The target is a YdcF family protein from Catalimonadaceae.

Target sequence: MMNQEEAIQTIWNFHHMKHELQPSDAILVLGSHDTRVAERAADLWHQGMGEWLILSGGLGRLTEGLWETSEADLFREIAIERGVNEEKILVENRSTNTGENMSFTQKLLQEKGLSNLQSFIVVQKPYMERRAYATFKKHWPDKTCYITSPQLTFEQYCHSNDAEINPNAVINLMVGDLQRLWVYAERGFQIHQDIPENVREAYDTLVEAGYTHHLT

Starting minibinder sequence: SMVAIIKRVMALIQALAPLIATPEAASEEAGEDEEGDDDTIGLSEEQVEEIKAIARAYLEQLMREEAAERQ

Co-folded model of the target and the binder:
């Protein structure tokens, strides 16, 4: 029988795909409210892991009316502050979900004459790695995707620069994102991913404990 | 800087939105033929406006503090 702490760590670890990253044609950065994603991507660029830094993410419903800066445009400013060559940055700033991150980036690359890029390191939040990978492969089955994130423990992730994220909030998010691995695959948004028996047990444990705020 | 202020307000939004989300609001996300908006999963229109109001107040506070520091 699995206790809640074991279930939390099981799902956190499962969301990490643990890809061995290889130097790739581009680093594709998926926007969110978590600017640590941009910092991880800038570090990878400085390590020579991609020629292009592609930032994808529009202005979300939670920030429209507060400012005009999209998630991708903010991530661009962070990357420039961290020394990324701005001539190597591409911005897609209209997308509002993971599927649009992929399809609108495809259109951008076509417009720039870069449709021939074949390998990508994709950077997203830790508990969204599997969703981002599955969405990428649905849109670009013949391109290579190495997925990564800010490499943090669950406990470290709950510590932000300006606010401590309530751990219960993160648990709700990662349980909901786990559920989407099969719900969104069934809906045709993502490729199928196998869910190990122990991960299903962890999911059931946390749902029974009341972590249901992000279930669909 | 405006970038620094935006980063702090986004950190607040990231911390606050999941605390407010509910299962009922999540079941109202986009239909079967559309992927949901990742930023508002689990949030009703009323909850979105509540978060934005809190975020706006914090943004205004930070802008006032930055203006005071420049003087």
């Amino acid at each position: 029988m699995m206790n809640q702490e074991e279930a939390i760590q099981t799902i956190w670890n499962f969301h990490h795909m643990k890809h061995e990253l290889q130097p790739s044609d581009a680093i594709l950065v998926l926007g969110s409210h978590d600017t640590r994603v941009a910092e991880r991507a800038a570090d990878l660029w400085h390590q020579g892991m991609g020629e292009w830094l592609i930032l994808s993410g529009g202005l979300g419903r939670l920030t429209e009316g507060l400012w005009e800066t999209s998630e991708a445009d903010l991530f661009r400013e962070i990357a420039i502050e961290r020394g990324v060559n701005e001539e190597k940055i591409l911005v897609e700033n209209r997308s509002t979900n993971t599927g649009e991150n992929m399809s609108f980036t495809q259109k951008l690359l076509q417009e720039k004459g870069l449709s021939n890029l074949q390998s990508f390191i994709v950077v997203q939040k830790p508990y969204m790695e599997r969703r981002a990978y599955a969405t990428f492969k649905k849109h670009w089955p013949d391109k290579t995707c190495y997925i990564t994130s800010p490499q943090l423990t669950f406990e470290q992730y709950c510590h932000s620069n300006d606010a401590e994220i309530n751990p219960n909030a993160v648990i709700n998010l990662m349980v909901g994102d786990l559920q989407r691995l099969w719900v969104y695959a069934e809906r045709g948004f993502q490729i199928h991913q196998d869910i190990p028996e122990n991960v299903r047990e962890a999911y059931d444990t946390l749902v029974e404990a009341g972590y249901t705020h992000h279930l669909t | 800087s405006m970038v620094a202020i935006i980063k702090r307000v986004m950190a607040l939004i990231q911390a606050l939105a999941p605390l407010i989300a509910t299962p009922e609001a999540a079941s109202e996300e986009a239909g079967e033929d559309e992927e949901g908006d990742d930023d508002t999963i689990g949030l009703s229109e009323e909850q979105v406006e509540e978060i934005k109001a809190i975020a706006r107040a914090y943004l205004e506070q930070l802008m006032r503090e930055e203006a005071a520091e420049r003087q």

All structures and binding changes described here are computational predictions, not experimental observations.

## Step 1: T22F

What does T22F, in a binder loop, do to the starting design?

Prediction: Predicted affinity falls. Threonine grazes target H213, while phenylalanine finds no lasting partner. Nearby binder residues lose contacts with target L173, T212 and H213, suggesting that the ring unsettles this stretch. The starting design remains the current lead.

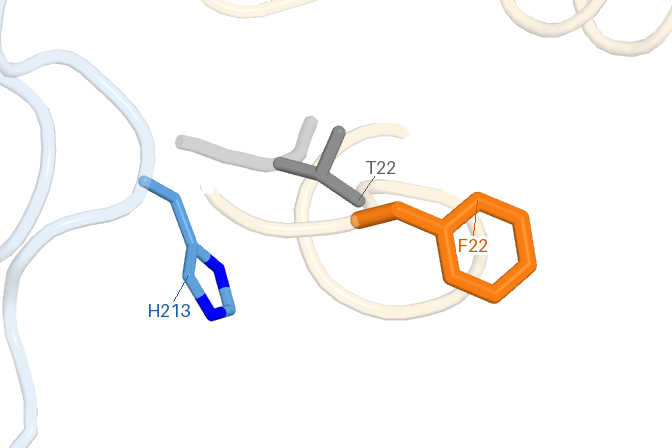
T22F beside target H213, with the old side chain gray, the new one orange and target residues blue. Each close-up shows one of several predicted models, with close polar atoms joined by dashes; the discussion ignores those that don't recur across predictions.

## Step 2: A21Y and E29D

How do the loop substitutions A21Y and E29D fare together?

Prediction: The pair ranks lower and is dropped. Tyrosine rests against target H213 but loses alanine's backbone hydrogen bond to it. Aspartate, perhaps too short, gives up glutamate's hydrogen bond to target T216. Either loss could matter.

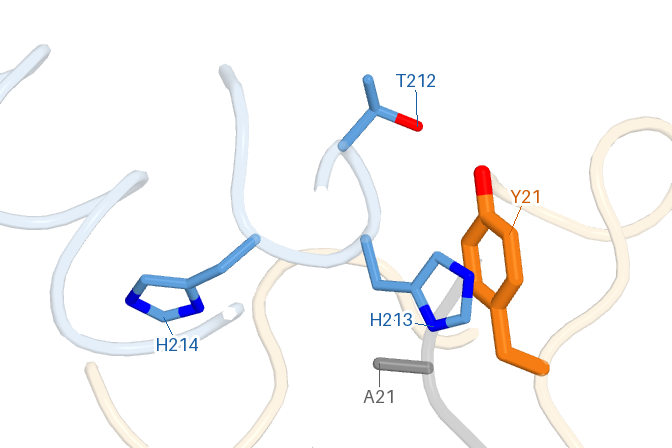
A21Y with target T212, H213 and H214.

## Step 3: K52S and L59V

What follows from shortening two side chains in binder helix 3 with K52S and L59V?

Prediction: This is predicted to diminish binding, so the current lead stands. Serine hydrogen-bonds to the backbone of target L62 but lacks lysine's packing against target L62 and E64. Valine keeps target W67 and loses L66. Reduced reach may be the cost.

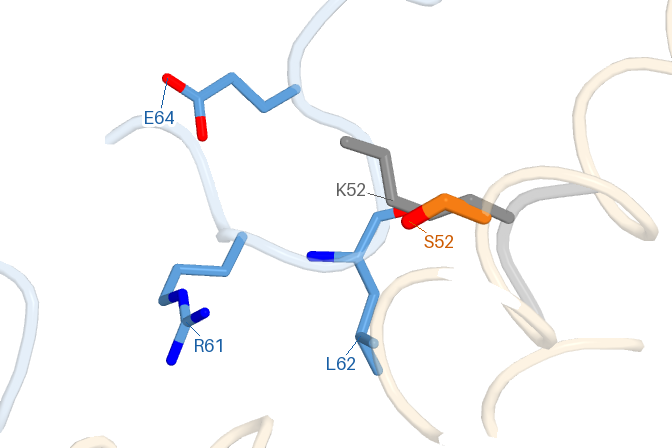
K52S with target R61, L62 and E64.

## Step 4: E45D

Does E45D, in binder helix 3, make a difference?

Prediction: The rank hardly moves, and E45D is not kept. Aspartate turns a glancing contact with target R61 into a salt bridge, but binder R56 loses its hydrogen bond to the backbone of target G65, possibly cancelling the gain.

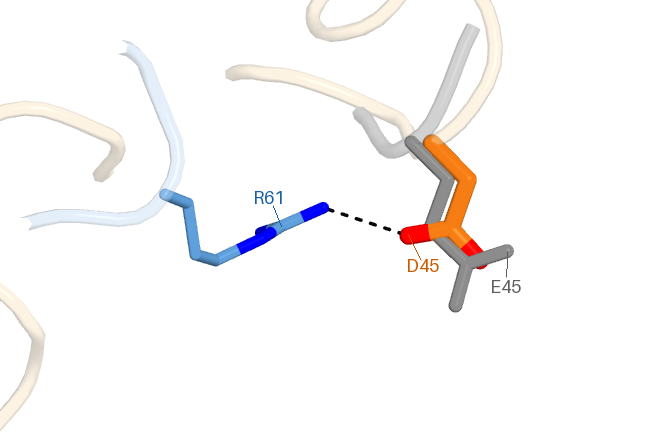
E45D beside target R61.

## Step 5: D38P

What happens when D38P puts proline in the binder's long loop?

Prediction: Predicted affinity rises, making this the current lead. Aspartate's hydrogen bonds to target T98 and salt bridge with R131 give way to packing against target N97 and M128. Binder E29 also gains a hydrogen bond to target Y184. Proline may help by stiffening the loop and sparing the cost of burying a charge.

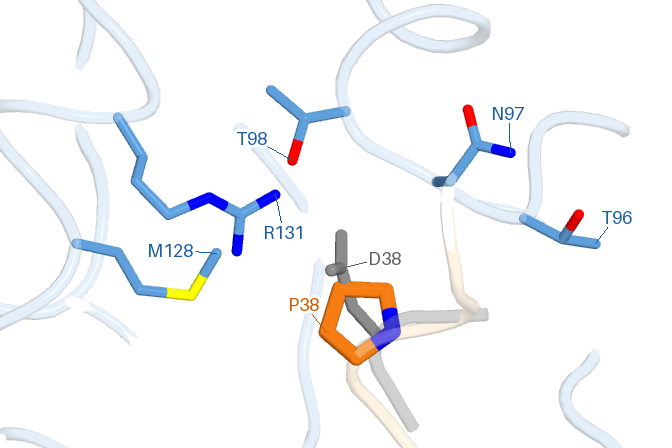
D38P with target N97, T98, M128 and R131.

## Step 6: T22L and D39Q

How does the current lead respond to T22L and D39Q, both in loops?

Prediction: Predicted affinity falls sharply, and both are discarded. Leucine, like threonine, only brushes target H213. Glutamine removes a negative charge near target E71, hydrogen-bonds to H33 and meets L62. These favorable-looking changes do not explain the fall, though binder helix 1 loses packing against target H33, D34 and L173.

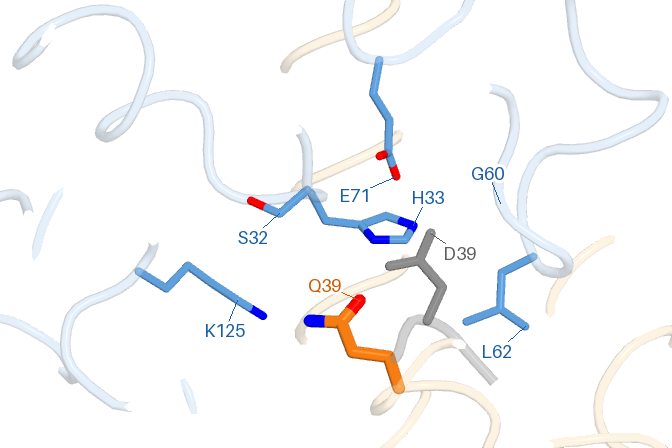
D39Q with target H33, L62 and E71.

## Step 7: E29Q and K52R

What comes of pairing E29Q in the long loop with K52R in helix 3?

Prediction: The design ranks about level, and neither is retained. Glutamine loses the salt bridge to target R180 and hydrogen bonds to Y184 and T216. Arginine preserves lysine's salt bridge with target E64 and bonds to the backbone of target R61, close to that residue's positive charge. The links made by binder E29 may be dispensable, or their loss offset.

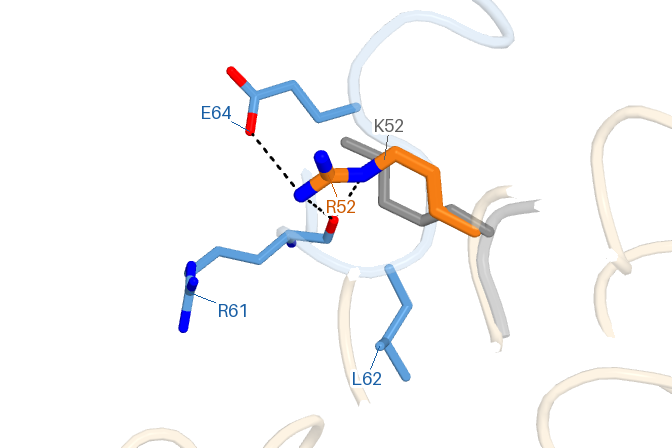
K52R with target R61, L62 and E64.

## Step 8: M10Q and P23S

Where do M10Q in helix 1 and P23S in helix 2 leave the binder?

Prediction: It ranks far lower, so the current lead stays. Methionine lies against target H33, W67 and L74; glutamine adds a hydrogen bond to H33 but loses L74. Serine gives up proline's packing against target T212 and H213. A polar amide plausibly suits methionine's largely hydrophobic site poorly, although M10Q is not tested alone.

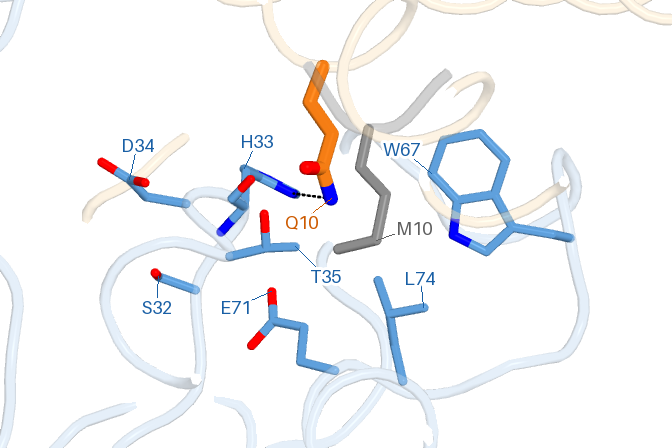
M10Q with target H33, W67 and L74.

## Step 9: I20F and S27K

What is the effect of I20F in helix 1 with S27K in helix 2?

Prediction: The pair outperforms in silico and joins the current lead. Neither side chain at binder position 20 holds a steady target contact. Serine skims target L215, whereas the longer lysine packs against T216, and binder T40 gains a hydrogen bond to target R61. Either substitution could be responsible.

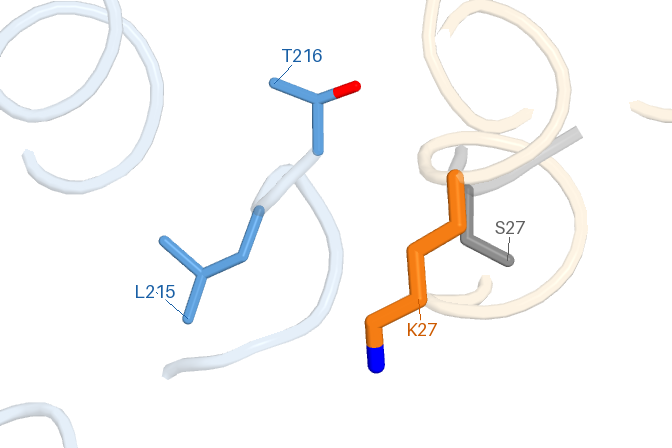
S27K with target L215 and T216.

## Step 10: I6M and I13L

How do two hydrophobic swaps in helix 1, I6M and I13L, perform?

Prediction: They are predicted to boost binding, and both carry forward. Methionine keeps target W67 and L74 and also reaches T69, while leucine retains target H33 and L62. Binder K7 gains a salt bridge with target E39. The reshaped face may seat the helix more snugly.

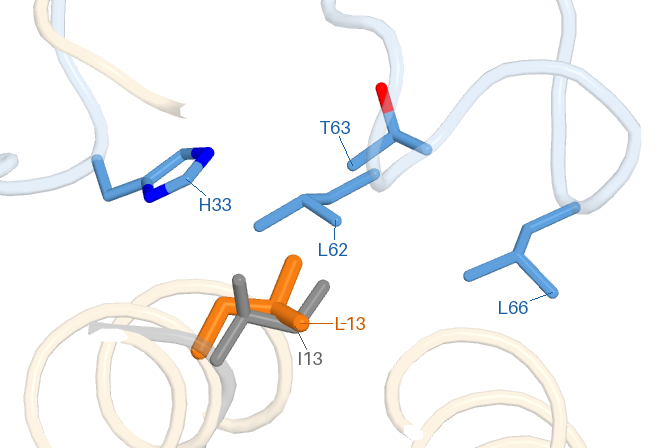
I13L with target H33, L62, T63 and L66.

## Step 11: P18A and L59M

Do P18A in helix 1 and L59M in helix 3 shift the ranking?

Prediction: Predicted affinity holds steady, and the current lead is unchanged. Alanine keeps target L173 but loses A169, while methionine adds target L66 to the existing W67 contact. The packing changes may balance.

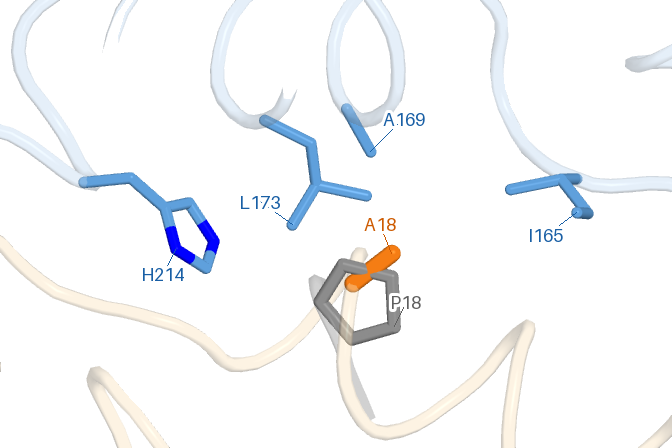
P18A with target A169 and L173.

## Step 12: A26V and L43H

What results from A26V in helix 2 and L43H in the long loop?

Prediction: The variant underperforms in silico and is set aside. Valine touches target H214 and T216 but lacks alanine's backbone hydrogen bond to T216. Histidine only grazes target L62, where leucine packs, perhaps because a polar ring suits that nonpolar side chain less well.

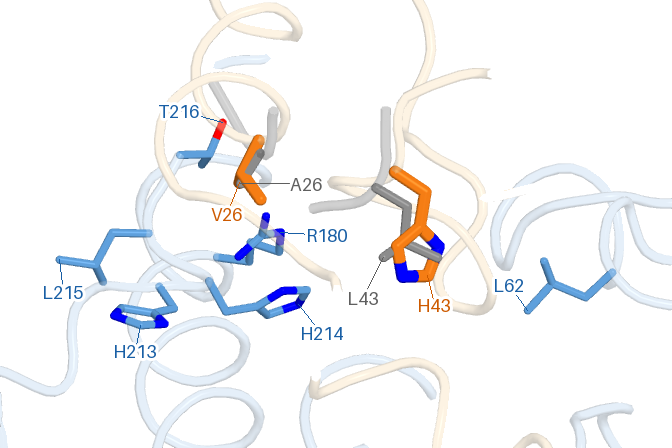
A26V and L43H with target L62, H214 and T216.

## Step 13: A21Q

How does the loop substitution A21Q compare with the current lead?

Prediction: It ranks about the same and is not adopted. Glutamine preserves the backbone hydrogen bond to target H213 and replaces packing against H214 with a hydrogen bond. That bond may do little more than replace one to water.

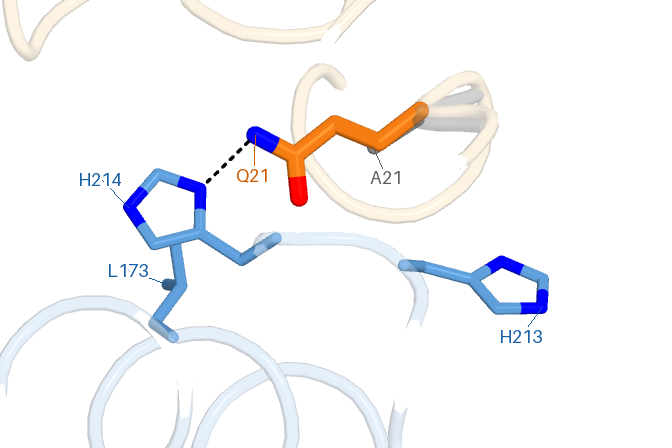
A21Q with target H213 and H214.

## Step 14: Q14R and G36Q

What do Q14R in helix 1 and G36Q in the long loop change?

Prediction: Predicted binding is essentially unchanged, so neither stays. Arginine keeps the packing against target H33, D34 and I165, but loses the hydrogen bonds to D34 and sits near the target's positive R36. Binder Q36 adds hydrogen bonds to target R180 and Y184 as binder E29 loses both partners, suggesting an even trade.

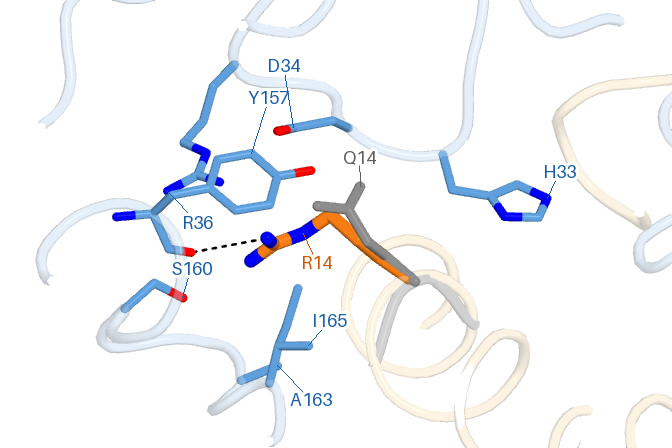
Q14R with target D34, R36, Y157 and I165.

## Step 15: L13F and P23S

What happens with L13F in helix 1 alongside P23S in helix 2?

Prediction: The variant roughly matches the current lead without replacing it. Phenylalanine keeps target H33 and L62 and adds T63 and L66. Serine trades packing against target H213 for a backbone hydrogen bond. Tolerance of P23S here points toward M10Q as the problem in step 8, though the surrounding sequences differ.

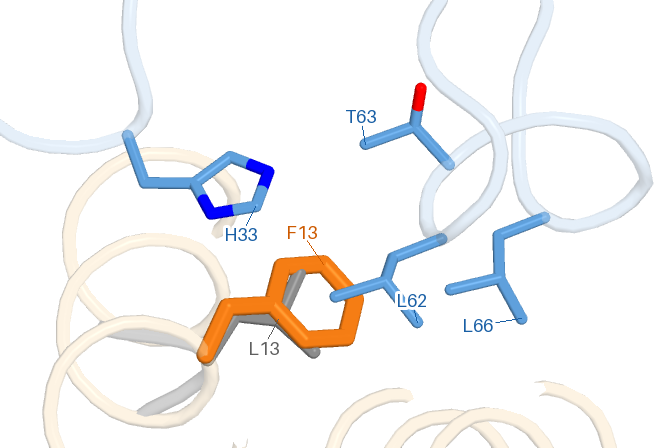
L13F with target H33, L62, T63 and L66.

## Step 16: K27S and G36E

How does K27S in helix 2 combine with G36E in the long loop?

Prediction: Predicted affinity stays level, and the pair is not kept. Serine loosens the contact with target T216. Glutamate adds a salt bridge to target R180 and a hydrogen bond to Y184, again as binder E29 loses them. This reversal leaves the contribution of S27K in step 9 uncertain.

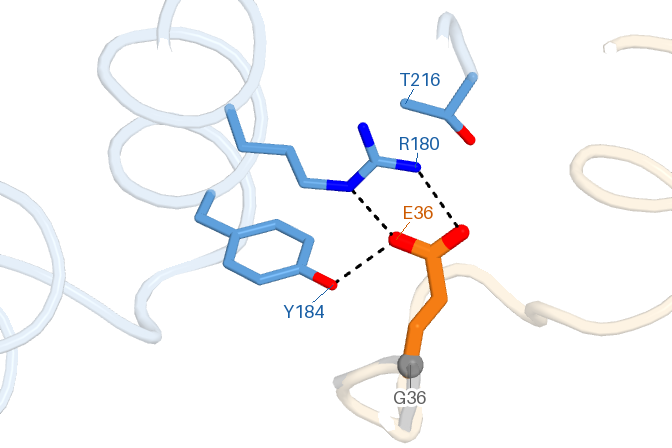
G36E with target R180, Y184 and T216.

## Step 17: E34K and L59F

Where do E34K in the long loop and L59F in helix 3 rank?

Prediction: They about tie with the current lead, which stands. Glutamate only brushes target F189, whereas lysine forms a salt bridge with target E100. Phenylalanine meets target W67 as leucine does. Binder Q14 and K52 lose hydrogen bonds to the target backbone, possibly offsetting any gain.

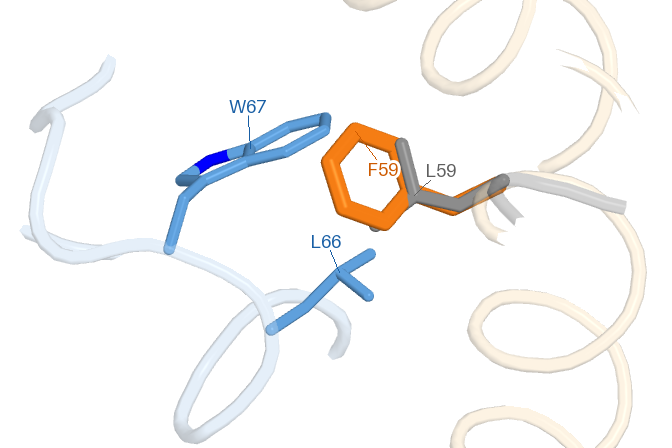
L59F with target L66 and W67.

## What this target wants

The best design overall carries I6M, I13L, I20F, S27K and D38P, and ranks far higher than the start, with a confidently predicted interface.

Final sequence: SMVAIMKRVMALLQALAPLFATPEAAKEEAGEDEEGDPDTIGLSEEQVEEIKAIARAYLEQLMREEAAERQ

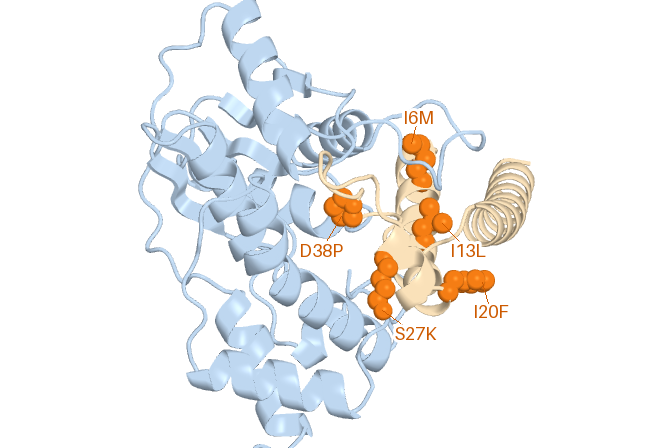
The final complex, with the target pale blue, the binder pale orange and side chains that differ from the start as orange spheres.

The predictions favor a hydrophobic face on binder helix 1, with M6, V9, M10 and L13 covering target H33, L62, W67 and L74. Polar links flank it: binder K7 pairs with target E39, and binder Q14 hydrogen-bonds to target D34 and Y157. Binder L43, V48 and I51 supply nonpolar packing around target L62. In helix 3, the higher-ranking designs have a long positive side chain at 52 for target E64 and a large hydrophobic one at 59 for target W67.

In the long loop, the predictions favor proline at 38 against target N97 and M128, the only gain traced to a single substitution. Nearby, binder E35 hydrogen-bonds to the target's N97 to G99 stretch. Alanines at binder positions 21 and 26 allow backbone hydrogen bonds to target H213 and T216, and glutamine also serves at 21.

The predictions argue against phenylalanine at binder position 22. Less certainly, because the substitutions come in pairs, they disfavor polar residues at 10 and 43, shorter side chains at 52 and 59, A21Y with E29D, and especially T22L with D39Q. Extra hydrogen bonds and salt bridges often bring no predicted gain, particularly when existing ones are lost in exchange.